# A helical minibinder against a bacterial SpoVT-AbrB domain-containing protein

A tryptophan in a helix of the target, a bacterial SpoVT-AbrB domain-containing protein, offers a broad aromatic face to a partner. The site continues across neighboring helical residues, strands and loops, and an 81-residue minibinder meets it with two helices and a loop near its N-terminus.

Target sequence: MATHKVKMTLPPREIKRADATFDVERDGKKFGTLEISNGSIVWFPPYTQEGLKMSWKKFAQLMEEHATRVERR

Starting binder: SNNEITEAGLSKRELLELRQIAVIALGMFIDALRAEIEAARRGESDASPAELATLISIKENSRSIRRTIRRNVDRMEAAMQ

Modelled complex:
């Protein structure tokens, strides 16, 4: 049973640029950092030096492809 | 299989977990944007009219994105438990 604890960091200056950082823990352990901006997300796993960036639209498409592959009738 | 990697470089399981995190994060972001917009409308913020318009646009886009991401996956996973 996994729980996610998400802590947002959003200084006033960065909200005007739509940049927010989210530190994520899973079951009490550091799980990664999510950065969101106007139009994209960047995911930093805890043991990588590079972020995985994609547009919000691309992210939504991947979610639909992998989680909702239900054939329409 | 568990070894399938999407073009984003994440496994299917990682992508689903990241989606849950993103939905939570977008909710928090939208709430923060709403509070800032309300403060600006009450004259309690230094936001210019252009900045206020930008905040509103970002909030609306974020709400649309969150709706899309939530629509298809959480309902099925919840229904299966």
């Amino acid at each position: 049973m996994a729980t996610h604890k998400v802590k947002m960091t959003l200084p006033p200056r960065e909200i005007k640029r739509a940049d927010a950082t989210f530190d994520v823990e899973r079951d009490g352990k550091k799980f990664g950092t999510l950065e969101i901006s106007n139009g994209s997300i960047v995911w930093f796993p805890p043991y990588t030096q590079e972020g995985l960036k994609m547009s919000w639209k691309k992210f939504a498409q991947l979610m639909e492809e992998h989680a909702t592959r239900v054939e329409r009738r | 299989s568990n070894n399938e990697i999407t073009e984003a470089g994440l496994s299917k399981r990682e992508l689903l977990e990241l989606r849950q995190i993103a939905v939570i994060a977008l909710g928090m972001f939208i709430d923060a944007l709403r509070a800032e917009i309300e403060a600006a409308r009450r004259g309690e913020s230094d936001a210019s009219p252009a900045e206020l318009a930008t905040l509103i646009s970002i909030k609306e886009n974020s709400r649309s994105i969150r709706r899309t991401i939530r629509r298809n996956v959480d309902r099925m996973e919840a229904a299966m438990q």

Every structure here, and every judgment that binding rises, falls or holds, is computed rather than measured. Each trial makes replacements in the parent sequence, the best binder up to that point.

## Trial 1: L15V and L26F

In the presence of L15V and L26F, predicted binding is greatly diminished. Both lie in the binder's first helix, where L15 rests against the target's F59, L62 and M63, and L26 against its W56. Valine shortens one contact residue and phenylalanine enlarges the other. Either might spoil the fit, but the variant cannot be placed reliably on the target.

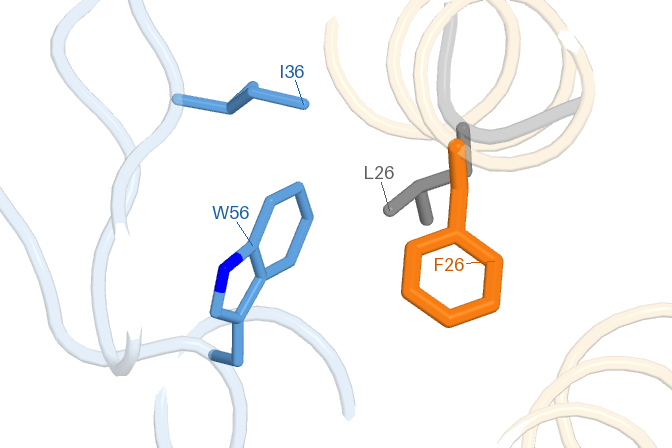
L26F, overlaid on the parent's pose near target I36 and W56, with the old side chain gray, the new one orange and target residues blue. The close-ups each come from a single predicted structure, whose polar contacts are dashed; the text goes by what most predictions agree on, which may be fewer bonds.

## Trial 2: L10M and A22L

L10M and A22L leave the binder's predicted hold looser than that of the parent sequence. Binder L10, in the N-terminal loop, touches target L52, while A22, in the first helix, sits against target W56 and F59. Leucine may crowd those rings, although the variant's position is too uncertain to tell.

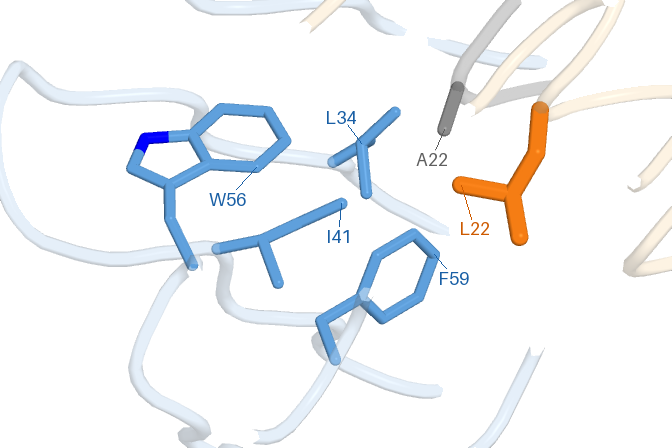
A22L with target L34, I41, W56 and F59.

## Trial 3: E7D and F29V

With E7D and F29V, the binder likely ranks below the parent sequence. The loop residue E7 forms a salt bridge with target K58, and F29, in the first helix, covers target L10, A18, A20 and I36. Both replacements shorten a side chain and may leave it out of reach of its partners. No dependable model of the complex emerges.

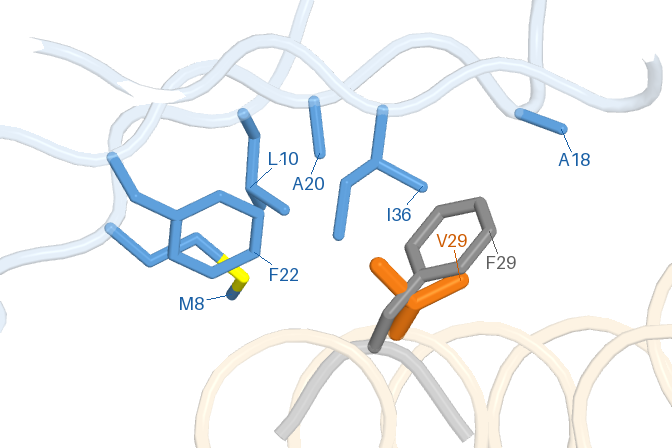
F29V among target M8, L10, A18, A20, F22 and I36.

## Trial 4: E36K and L55I

In terms of binding, E36K and L55I presumably put the binder on par with the parent sequence, which is retained. In the first helix, K36 leans on target I15, which E36 only grazes, while binder L33 loses that contact. In the second helix, I55 keeps target I15 but gives up K16. These small exchanges may cancel.

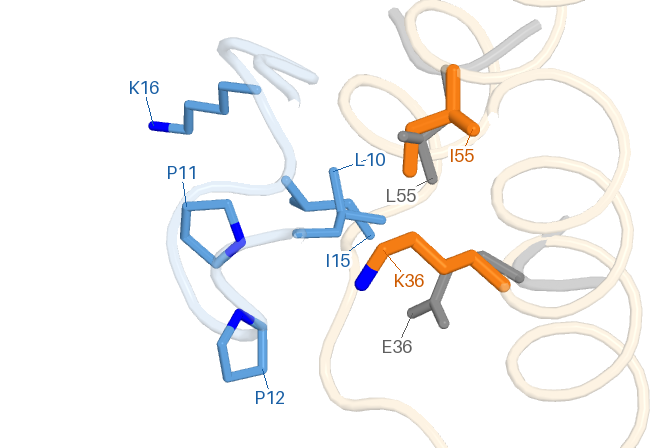
E36K and L55I beside target L10, P11, P12, I15 and K16.

## Trial 5: E14Q and F29R

In the presence of E14Q and F29R, binding appears enhanced in the prediction, and this variant becomes the parent sequence. Position 14, in the first helix, makes no lasting target contact before or after. R29 gives up the phenylalanine's contact with target L10, but lies along target D19, A20 and I36 and hydrogen-bonds to the backbone of R17 and A18.

Arginine combines a long, partly nonpolar stem with a tip that donates hydrogen bonds, a plausible match for a loop bordering hydrophobic side chains. Its effect is not isolated from E14Q, however. Other contacts also shift, with binder L18 gaining target I41 and binder A22 losing target F59.

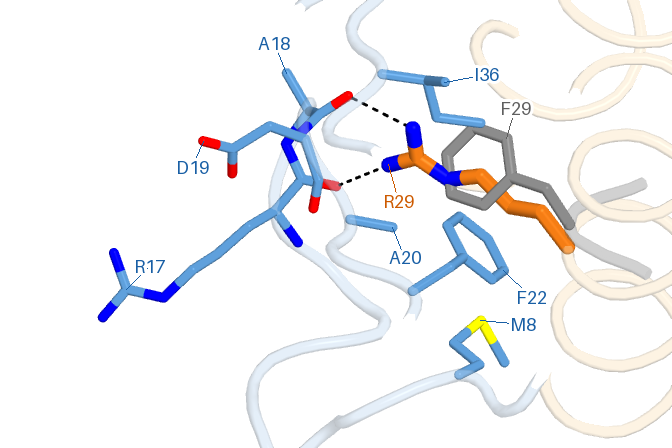
F29R with target M8, R17, A18, D19, A20, F22 and I36.

## Trial 6: A8Q and E17D

A8Q and E17D leave the modelled grip looser than the parent's. In the binder's loop, Q8 settles against target M54, which alanine only brushes. In the first helix, D17 preserves the salt bridge to target R26 and the contacts with H4 and F31, but loses the hydrogen bond to H4. The longer glutamate may be needed to satisfy both polar partners.

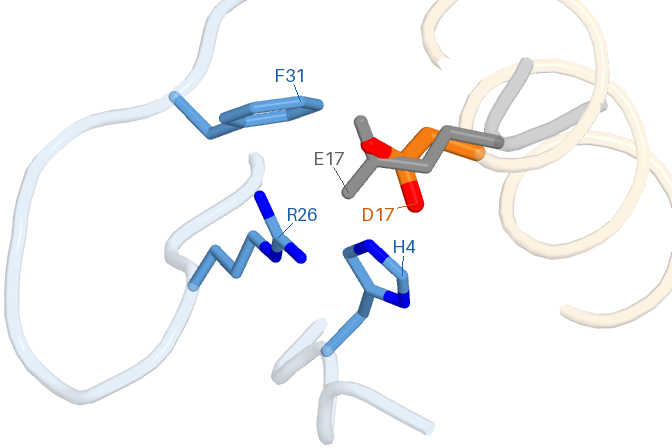
E17D beside target H4, R26 and F31.

## Trial 7: L15T and I21K

With L15T and I21K, the binder is expected to rank far below the parent sequence. Threonine puts a short, polar group where leucine meets target F59, L62 and M63. Lysine brings a charge to the first-helix position that faces target H4, V24, F31 and W43. Burying either could be costly, and no credible bound arrangement is found.

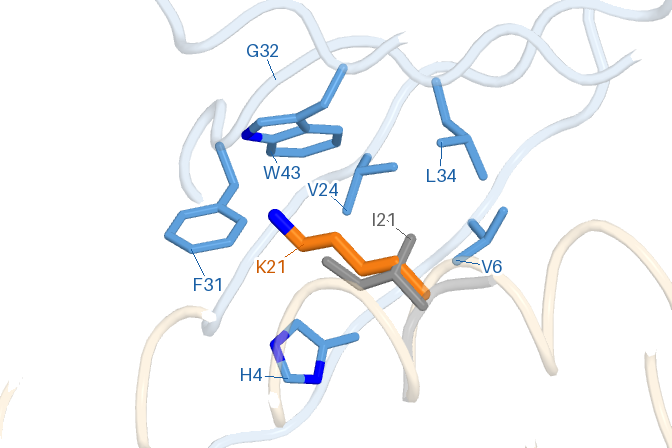
I21K, overlaid on the parent's pose, with target H4, V6, V24, F31, G32, L34 and W43.

## Trial 8: A8I, I24V and R29L

For binding the target, A8I, I24V and R29L presumably make the binder far inferior to the parent sequence. Binder I8 makes fuller contact with target M54 and L62, and V24, in the first helix, keeps target V6. L29 cannot make the arginine's hydrogen bonds to the target backbone and only skims the nearby side chains. That loss is a plausible cause, though the other replacements may contribute.

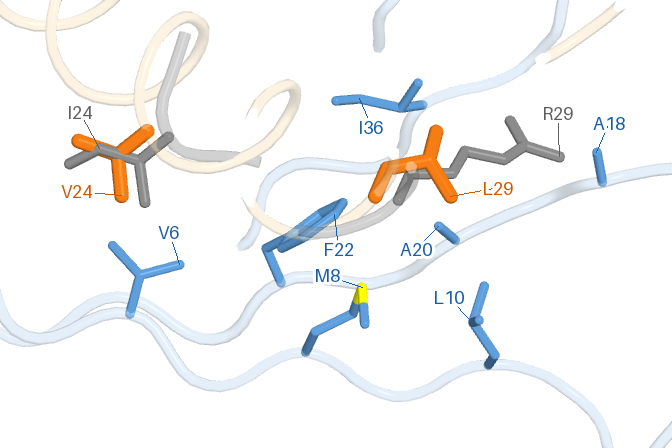
R29L and I24V with target V6, M8, L10, A18, A20, F22 and I36.

## Trial 9: E17L and L26A

In the presence of E17L and L26A, computed binding falls sharply. Leucine can reproduce neither the glutamate's hydrogen bond to target H4 nor its salt bridge to target R26. Alanine removes most of the side chain that spans target I36 and W56. Either loss could matter, and the variant's placement remains unresolved.

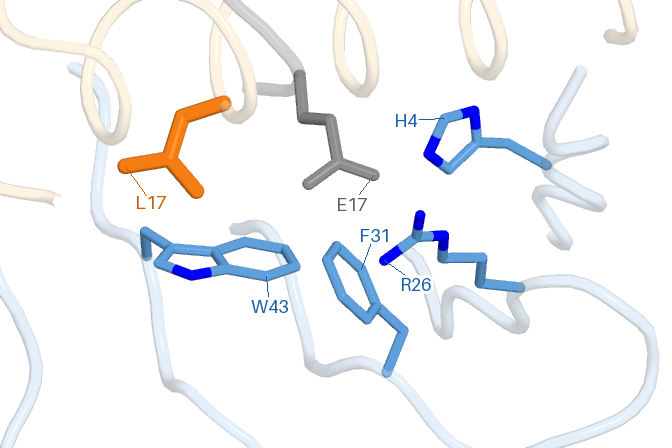
E17L, overlaid on the parent's pose, near target H4, R26, F31 and W43.

## Trial 10: I24E, M28I and L33A

I24E, M28I and L33A leave the predicted hold tighter, and all three first-helix replacements enter the parent sequence. E24 still lies against target V6. I28 keeps target V6, M8 and F22 while releasing K7, and A33 retains only a glancing contact with target I15.

In the second helix, N72 gains a hydrogen bond to the backbone of target A60 and M76 reaches target A67, although binder R29 loses its bond to target R17. The binder may be seating itself differently, but the local contacts do not explain the gain.

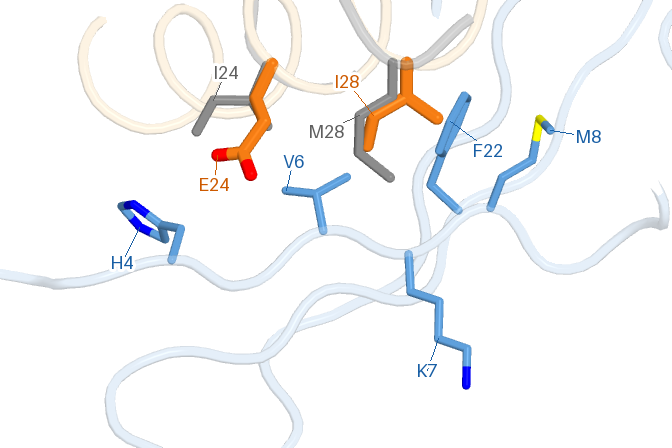
M28I and I24E with target H4, V6, K7, M8 and F22.

## Trial 11: T6H and I65E

With T6H and I65E, the binder likely ranks far beneath the parent sequence. T6, in the binder's loop, touches target H66, and I65, in the second helix, rests on target W56. A carboxylate is probably a poor partner for that aromatic face, and histidine adds bulk to the loop. Without a trustworthy complex, neither explanation can be confirmed.

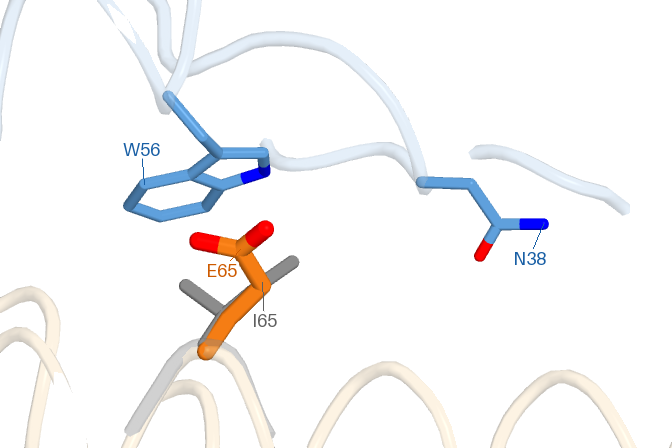
I65E, overlaid on the parent's pose, beside target N38 and W56.

## Trial 12: L15F, A22W and N72K

As a partner for the target, the binder carrying L15F, A22W and N72K is predicted to be far inferior to its parent. Large rings replace leucine against target F59, L62 and M63 and alanine against target W56, possibly overfilling the interface. Lysine displaces the asparagine bonded to the backbone of target A60. The new contacts cannot be assigned with confidence.

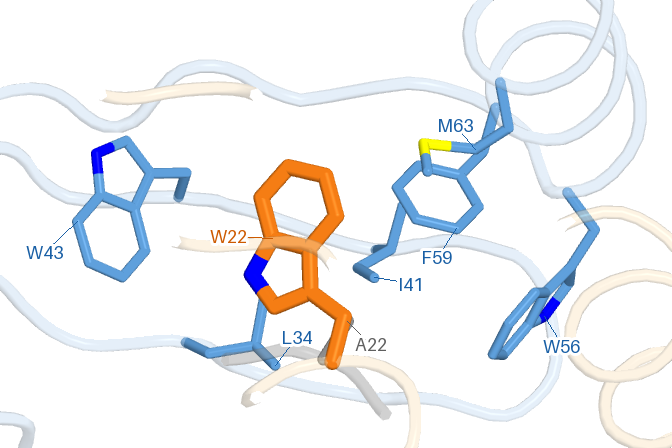
A22W among target L34, I41, W43, W56, F59 and M63.

## Trial 13: L15V, A22L and N61Y

In the presence of L15V, A22L and N61Y, modelled binding is greatly reduced. Binder L22 reaches target L34, I36, I41 and F59 as well as W56, and Y61, in the second helix, adds a hydrogen bond to the backbone of target N38. Yet V15 only brushes target F59 and H66, binder L18 loses target I41, and binder L26 loses target W56. The larger residue at 22 may win its contacts at its neighbors' expense, while valine seems too short to stand in for leucine.

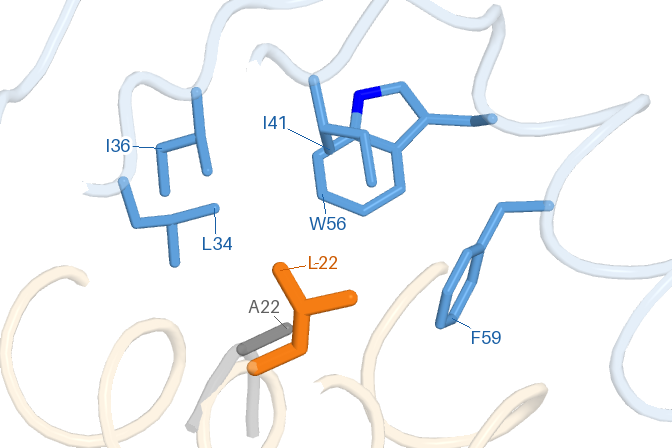
A22L with target L34, I36, I41, W56 and F59.

## Trial 14: A25M, R75W and M80I

A25M, R75W and M80I leave the expected hold far looser than the parent's. A25, in the first helix, abuts target F22, where methionine may lack room. In the second helix, R75 lies near the like charge of target R69, and M80 has no persistent target contact. Any relief from removing that charge is not evident, and the variant finds no convincing position.

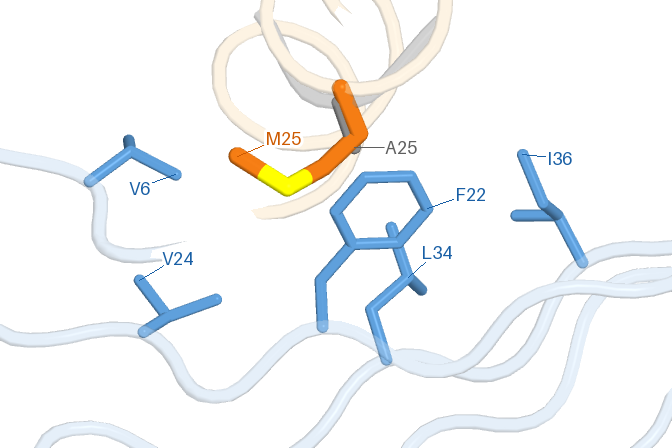
A25M with target V6, F22, V24, L34 and I36.

## Trial 15: E17L and R75S

With E17L and R75S, the binder likely ranks far below the parent sequence. Serine removes the possible repulsion from target R69, but leucine again forfeits the polar links to target H4 and R26. The bound geometry is uncertain, though the result agrees with the other trials at position 17 in suggesting a preference for glutamate.

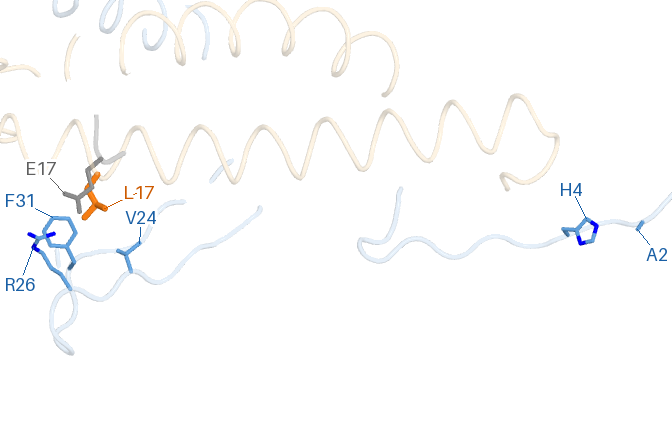
E17L with target A2, H4, V24, R26 and F31.

## Trial 16: R19G and A47V

In terms of binding, R19G and A47V presumably make the binder superior to the parent sequence, and both are kept. In the first helix, R19 lies against target M63, whereas G19 only grazes F59 and M63. Position 47, in a binder loop, has no stable target contact either way. Binder I69, in the second helix, now meets target W56, A60 and M63. Glycine usually destabilizes a helix, but removing the arginine may let this neighbor approach more closely, an inference the paired replacements cannot prove.

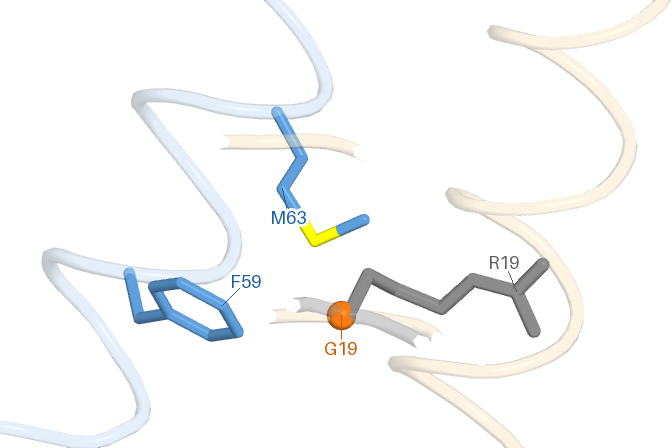
R19G beside target F59 and M63.

## What the target wants from a binder

The best design carries E14Q, R19G, I24E, M28I, F29R, L33A and A47V. It is predicted to bind far better than the starting binder, with a confidently modelled interface.

Final binder: SNNEITEAGLSKRQLLELGQIAVEALGIRIDAARAEIEAARRGESDVSPAELATLISIKENSRSIRRTIRRNVDRMEAAMQ

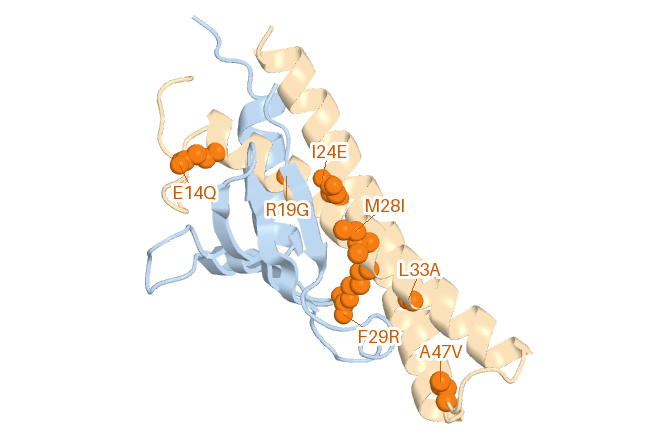
The whole final complex, with the target pale blue, the binder pale orange and side chains that differ from the start shown as orange spheres.

Because replacements come in groups, the preferences at individual positions are inferences. The predictions favor medium-sized aliphatic side chains over the target's hydrophobic surface: binder L15 against target F59, L62 and M63, L18 against I41 and W43, I21 against V24 and F31, and L26, I65 and I69 around W56. They favor alanine at binder positions 22 and 25, facing target W56 and F22, and accept glycine at 19.

Among polar contacts, they favor glutamate at binder position 17 for target H4 and R26, and arginine at 29 for the backbone of target R17 and A18. The best design also retains the salt bridge from binder E7 to target K58 and the hydrogen bond from binder N72 to the backbone of target A60.

The predictions argue against shrinking or enlarging binder L15 or L26, adding bulk at 22 or 25, putting a charge at 21 or 65, and exchanging E17 or R29 for leucine. Extra contact at one position appears to be worth little when it comes with the loss of these interactions.